A minibinder for a Comamonadaceae DUF1289 domain-containing protein

The binder covers a cysteine-bearing loop and the neighbouring helix of a DUF1289 domain-containing protein from Comamonadaceae. This surface combines hydrophobic side chains, exposed backbone groups and a few charged residues. All structures and binding outcomes described here are computed, not measured.

Target sequence: MNAVRGEGAAVPDAPASIRDDADFDPMAARAVAARAVEVGDSESVPSPCTSVCRIHEGSGLCRGCFRTLAEIAQWSRMDDPGKRRVWACIARRIEEATAP

Starting binder sequence: GPKPYENLTESELKKEAEKIAKKIAKGDEKAIDELKELNEIVSKEGYSKAAIASPFWQALRKNGVSEEKAAEIIVQVM

Here is the predicted structure of the unmutated complex.
């Protein structure tokens, strides 16, 4: 699959971006990204966890924290540099989802 | 033994996944095997794993399974 660009056959199911989700709230997403900036200055790395996360089916991301399931599953076993990398990924995903 | 999930639609598979999640939340160790069987059908029929995993996740979380444990189950099985 990865070596094939998909030409020659219709591919009806491309994953939809979370930016196209009807429930996507750009203001709420930017608030999470603002937290990511604050994490860079903090002594300890807070969890991005929200009270309730729903998975956006098209992107596989949590709608509340913008982590993948693998990142959520591994969070408590990560060291601080690893946790900071996850926060950086969160910020990048939000930037992509909210880009003009 | 329980019937395979072979003839279910995607909507029906979502409902079965929710039932499995409730069993897992109650500590039914055999429910993991049921999830593996359901996942085999999802893969075989080409259904979206994310579309099935979302209601399963929500059912686990609603029934008190921690975020990390719920994600671990999905990553390891699906």
């Amino acid at each position: 699959m990865n070596a094939v660009r998909g030409e020659g056959a219709a591919v009806p199911d491309a994953p939809a971006s979370i930016r196209d989700d009807a429930d996507f709230d750009p203001m709420a997403a930017r608030a999470v990204a603002a937290r990511a900036v604050e994490v860079g200055d903090s002594e300890s790395v807070p969890s991005p966890c929200t009270s309730v996360c729903r998975i956006h089916e098209g992107s596989g991301l949590c709608r509340g924290c913008f982590r993948t399931l693998a990142e959520i599953a591994q969070w408590s076993r990560m060291d601080d540099p690893g946790k900071r990398r996850v926060w950086a990924c969160i910020a990048r995903r939000i930037e992509e989802a909210t880009a003009p | 033994g329980p019937k395979p999930y072979e003839n279910l639609t995607e909507s029906e598979l979502k409902k079965e996944a929710e039932k499995i999640a409730k069993k897992i939340a109650k500590g039914d160790e055999k429910a993991i095997d049921e999830l593996k069987e359901l996942n085999e059908i999802v893969s075989k029929e080409g259904y979206s794993k994310a579309a099935i995993a979302s209601p399963f996740w929500q059912a686990l979380r609603k029934n008190g399974v921690s975020e990390e444990k719920a994600a671990e189950i999905i990553v390891q099985v699906m």

The starting binder, the first lead, faces the target loop mainly with helix 3 and the target helix with helix 4. Each design makes its swaps in the current lead and is compared with it.

Design 1. Ala50Gln + Ser54Asp + Val75Phe is expected to reduce affinity. In the current lead, Ala50 and Ser54 of helix 3 meet the target loop, Ala50 touching target Glu57 and Ser54 hydrogen bonding to the backbone of target Ile55. Val75 of helix 4 rests on target Leu69. The variant has no reliable bound model, so its contacts are unknown.

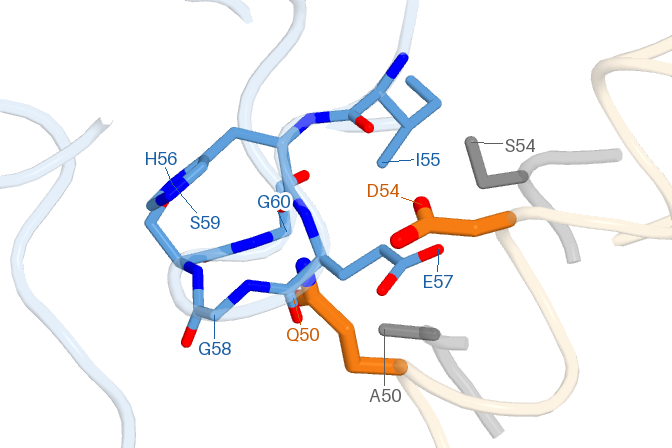
Ala50Gln and Ser54Asp overlaid on the lead's pose near target Ile55 and Glu57, with old side chains gray, new ones orange and target residues blue. Only one of the repeated predictions is pictured each time, with dashes for its possible hydrogen bonds; the text goes by what most predictions agree on, which may be fewer bonds.

Design 2. Ser54Thr + Arg61Tyr + Glu68Leu comes out behind in the prediction. Glu68, on helix 4, hydrogen bonds to target Ser76, which a leucine side chain cannot do, while Arg61, on helix 3, has no consistent partner. The variant's placement is uncertain, and no one swap can be blamed.

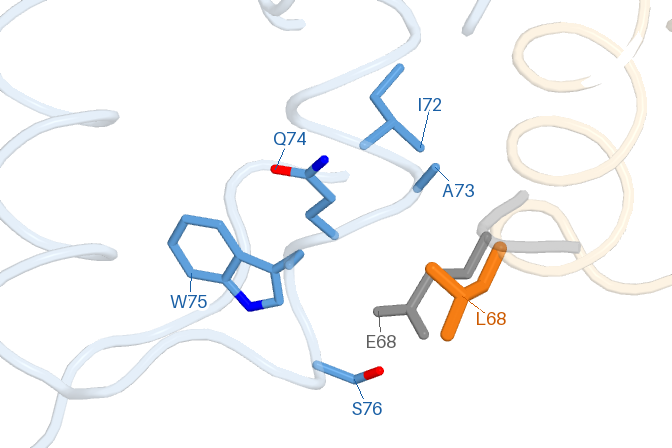
Glu68Leu beside target Ile72, Trp75 and Ser76.

Design 3. Ala51Val + Glu68Arg + Val75Ala brings a large predicted loss. Ala51, on helix 3, originally touches target Glu57. Reversing the charge beside target Ser76 or trimming the hydrophobic contact with target Leu69 could be costly, but there is no dependable pose to check.

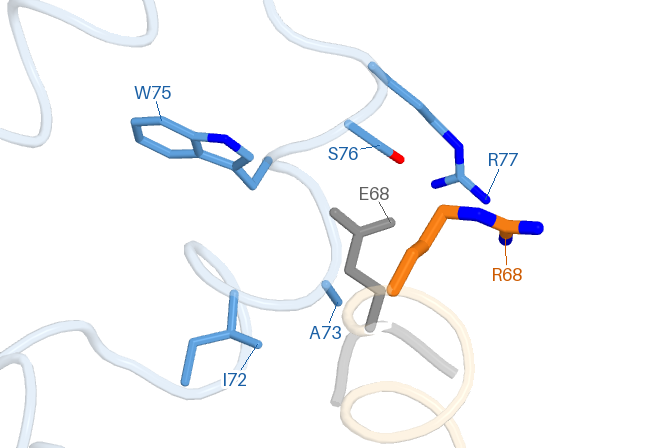
Glu68Arg near target Ser76 and Arg77.

Design 4. Glu67Lys + Glu68Ser + Ala71Ile is expected to be a much weaker binder. On helix 4, Glu67 forms a salt bridge with target Arg67, and Ala71 nestles against target Leu69, Ile72 and Ala73. Lysine may be repelled and isoleucine crowded, though the new contacts are unresolved.

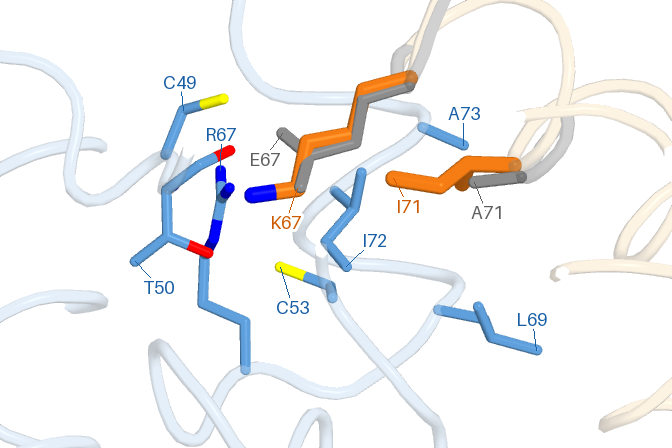
Ala71Ile and Glu67Lys overlaid on the lead's pose, with target Arg67, Leu69 and Ile72.

Design 5. Ala51Ser leaves predicted affinity about unchanged and is not kept. The alanine's contact with target Glu57 disappears and serine finds no lasting replacement, suggesting that this contact contributes little.

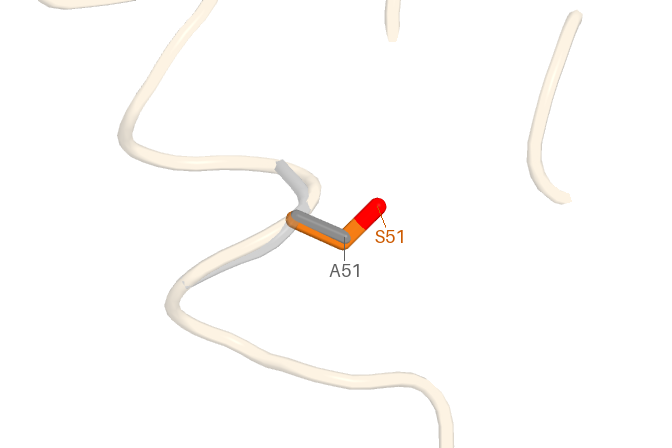
Ala51Ser, with the old binder overlaid on the new pose and no target residue close enough to draw.

Design 6. For Trp57Glu + Glu68Leu + Ala71His, the predicted effect is strongly negative. Trp57, on helix 3, lies against target Cys53, Ile55, Leu69 and Ile72 and hydrogen bonds to that cysteine's backbone. A carboxylate probably suits this hydrophobic patch poorly, but the other swaps may also contribute, and no convincing complex emerges.

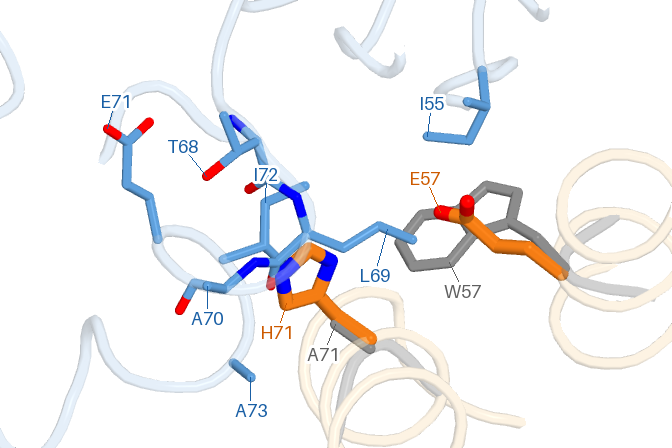
Trp57Glu and Ala71His overlaid on the lead's pose, with target Ile55, Leu69 and Ile72.

Design 7. Ser54Val gives a predicted loss. Valine lacks a hydroxyl to offer the backbone of target Ile55, and this swap alone leaves the binder without a well-defined placement. The site appears to prefer a small, unbranched hydrogen-bonding residue.

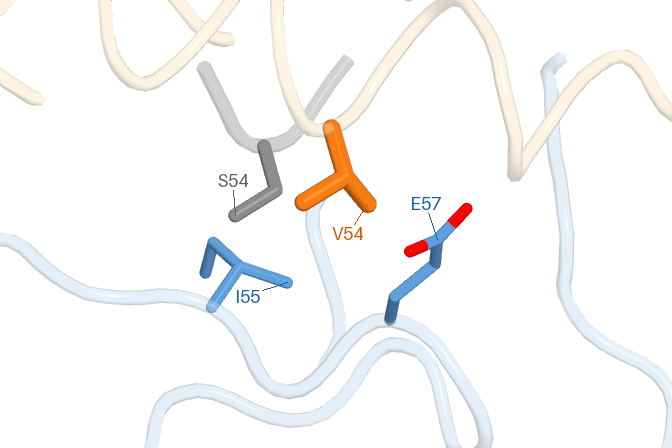
Ser54Val beside target Ile55 and Glu57.

Design 8. Ser54Met + Trp57Met + Glu68Trp is expected to be a weaker binder. It replaces the side chains that hydrogen bond to target Ile55, Cys53 and Ser76, respectively. Flexible methionine may be a poor substitute for a flat ring at position 57, although the model is too uncertain to show this.

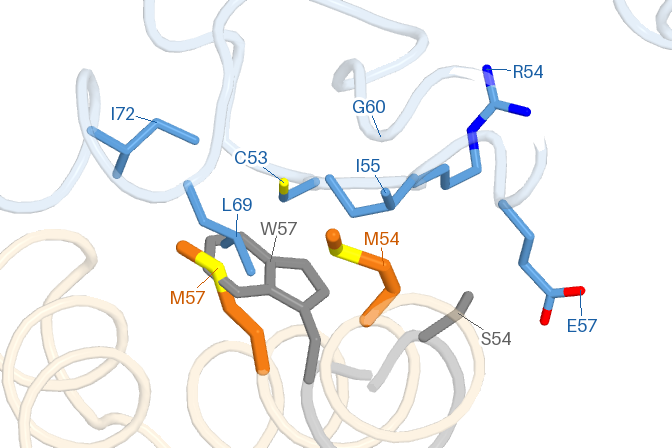
Trp57Met and Ser54Met near target Cys53, Ile55 and Leu69.

Design 9. With Ala50Gly + Ala51Leu + Gln58Phe, the predicted effect is negative. These helix 3 positions originally meet target Glu57 and, in the case of Gln58, target Arg54. Glycine may loosen the helix and phenylalanine may fit this polar edge badly, but the new contacts cannot be assigned.

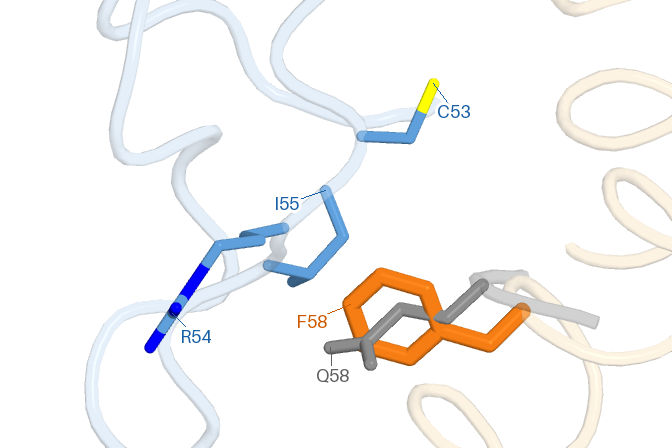
Gln58Phe beside target Cys53, Arg54 and Ile55.

Design 10. Lys14Leu + Ser54Pro + Ala71Glu falls far behind in the prediction. Lys14, on helix 1, makes no regular target contact. Proline could distort helix 3, and glutamate would bring charge against target Leu69 and Ile72. Without a trustworthy pose, both explanations remain conjecture.

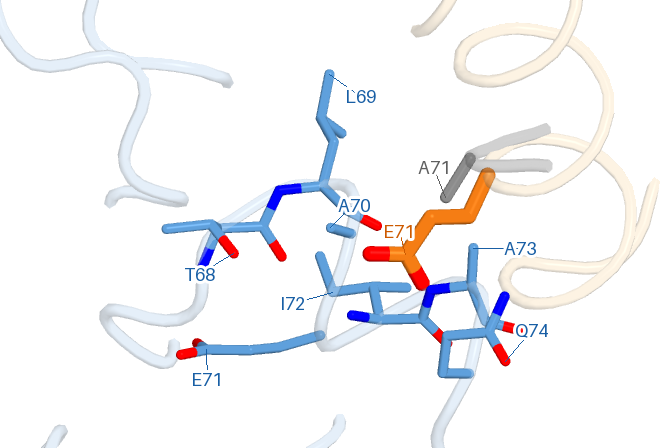
Ala71Glu overlaid on the lead's pose, with target Leu69, Ile72 and Ala73.

Design 11. Glu67Asp is expected to enhance affinity greatly, and it becomes the current lead. Glutamate lay against target Cys49 and Ile72 and paired with target Arg67. The shorter aspartate gives up that salt bridge and only grazes target Cys49, Cys53 and Ile72. The binder shifts: Ser48 gains a hydrogen bond to target Glu57, Ala50 reaches target Ile55, and Arg61 meets target Ser51. The benefit probably comes from this reseating, which a shorter side chain may permit.

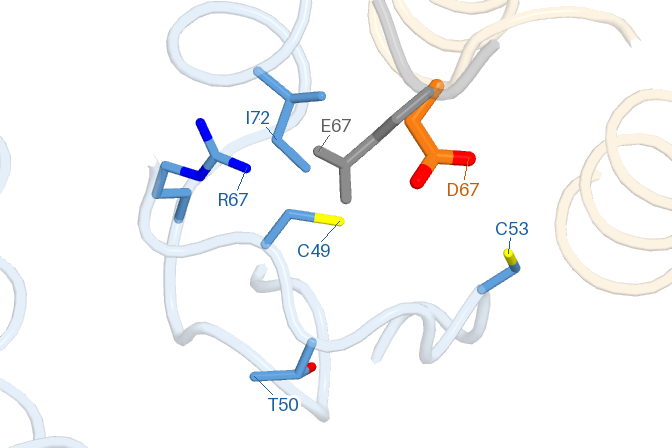
Glu67Asp among target Cys49, Cys53, Arg67 and Ile72.

Design 12. Lys49Trp + Ser54Phe + Trp57Ile is expected to reduce affinity sharply. Lys49, on helix 3, has no stable partner, but the other swaps remove the hydroxyl facing target Ile55 and the ring covering the hydrophobic patch, which now includes target Cys62. Either could matter, and the variant cannot be placed with confidence.

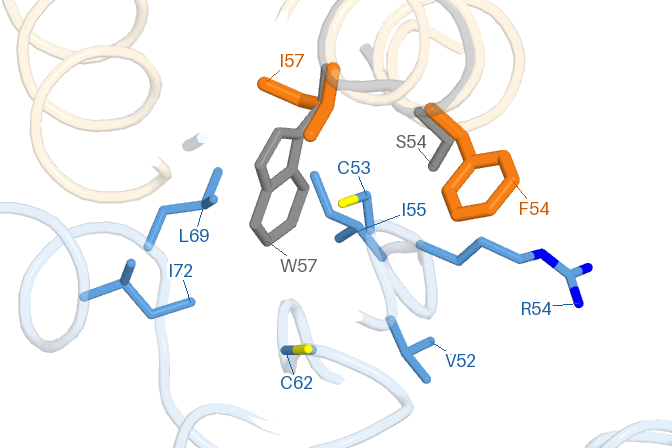
Trp57Ile and Ser54Phe overlaid on the lead's pose, with target Cys53, Ile55 and Cys62.

Design 13. Ala53Ile + Trp57Phe + Asp67Val comes out ahead in the prediction and is carried forward as the current lead. On helix 3, Ala53 only brushed target Ile55, whereas isoleucine presses against target Leu69. Phe57 keeps the tryptophan's packing partners except target Cys62, and Val67 settles against target Cys49 and Ile72. Binder Gln58 moves its backbone hydrogen bond from target Cys53 to Val52 and gains contact with target Arg54. Meanwhile, binder Arg61 leaves target Ser51, and Glu68 loses its bond to the backbone of target Ser76. Better hydrophobic packing plausibly outweighs these losses, though the credit belongs to the swaps as a group.

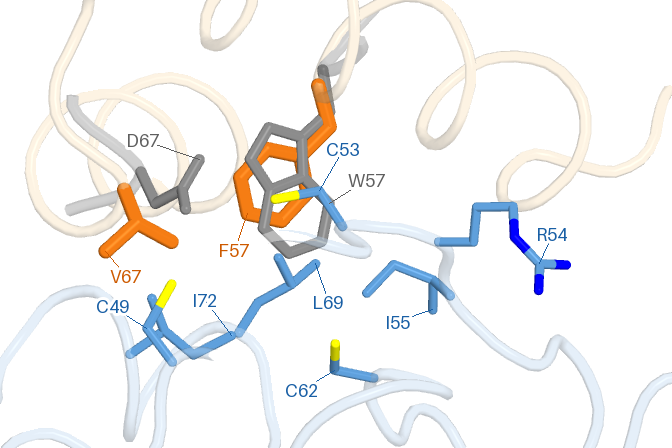
Trp57Phe and Asp67Val with target Cys49, Cys53, Ile55, Leu69 and Ile72.

Design 14. Lys49Arg + Arg61Asn + Ala71Gly produces a large predicted loss. Arg49 gains a backbone hydrogen bond to target Glu57, Asn61 keeps the contact with target Cys53, and Glu68 picks up target Ser47, Arg67 and Ile72. However, Gly71 scarcely reaches target Ile72 and Ala73, where alanine sat snugly, and Gln58 loses its bond to target Val52. The missing methyl group and glycine's flexibility may be responsible, but that swap is not tested alone.

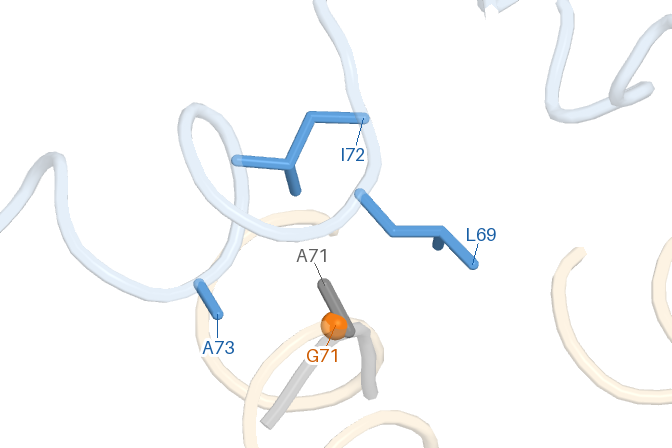
Ala71Gly facing target Leu69, Ile72 and Ala73.

Design 15. Leu60Phe is expected to be a far weaker binder. Neither side chain at this helix 3 position holds a target contact, so the effect seems indirect. Binder Ser54 and Gln58 lose their hydrogen bonds to the target backbone, and Phe57 parts from target Ile55. The larger ring may disturb the binder's own packing.

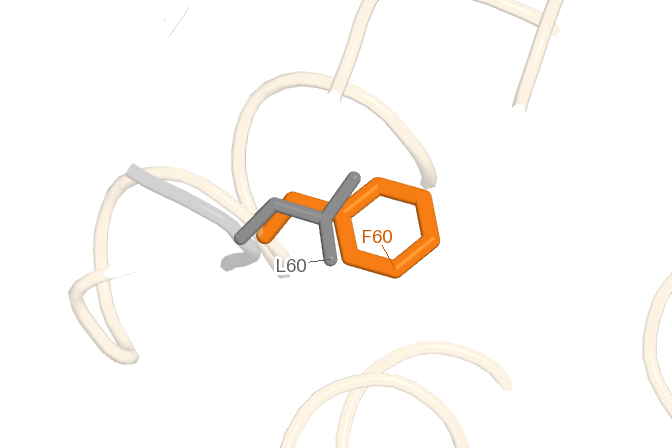
Leu60Phe, with the old binder overlaid on the new pose and no target residue close enough to draw.

Design 16. For Val67Phe, the predicted effect is strongly negative. The ring retains valine's partners, target Cys49 and Ile72, and adds target Ser51, Val52 and Cys53. Yet binder Gln58 loses its bond to target Val52, and Ile74 on helix 4 loses contact with target Leu69. The added bulk may wedge the surfaces apart elsewhere.

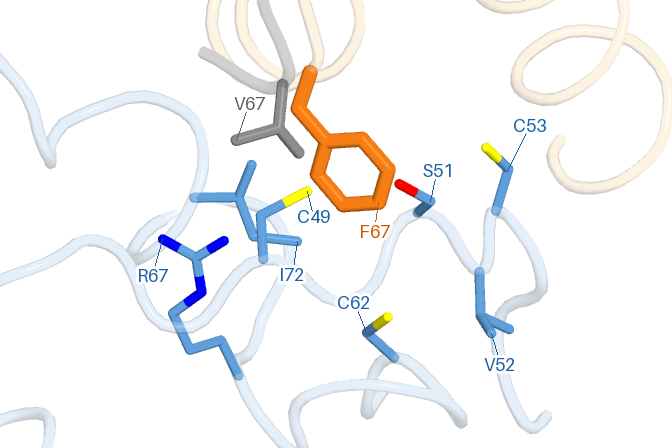
Val67Phe among target Cys49, Ser51, Val52, Cys53 and Ile72.

Design 13 is the best overall, with a confidently modelled interface and a large predicted gain over the start, from which it differs by Ala53Ile + Trp57Phe + Glu67Val.

Final binder sequence: GPKPYENLTESELKKEAEKIAKKIAKGDEKAIDELKELNEIVSKEGYSKAAIISPFFQALRKNGVSVEKAAEIIVQVM

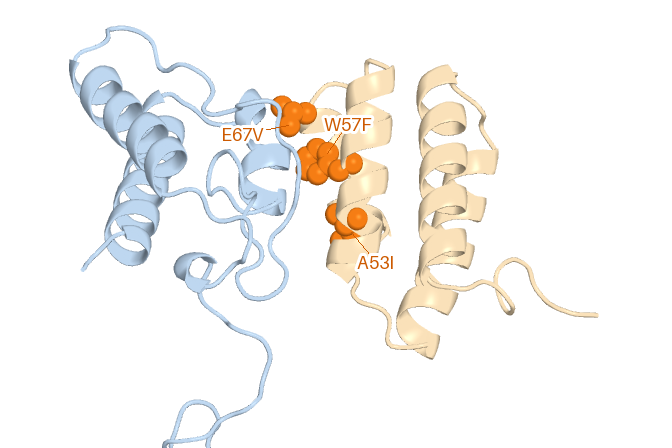
The final complex, with the target pale blue, the binder pale orange and side chains that differ from the start as orange spheres.

The predictions favor a closely fitted hydrophobic center. An aromatic residue at binder position 57 covers target Cys53, Ile55, Leu69 and Ile72, while binder Ile53, Ile74 and Val75 gather around target Leu69. Position 67 does best with a compact side chain, such as valine or aspartate, and needs no salt bridge to target Arg67. Alanine is favored at position 71, although the evidence there and at position 57 comes only from combined swaps.

Along the target loop, the predictions favor polar side chains: binder Ser54 and Gln58 bond to the backbone of target Ile55 and Val52, and binder Ser48 bonds to target Glu57. Position 51 tolerates serine. The predictions argue against replacing Ser54, against phenylalanine at position 60 or 67 and, less directly, against charge at position 57 or 71. Extra contacts bring no predicted benefit in the designs that also lose the hold of Gln58 on the target backbone.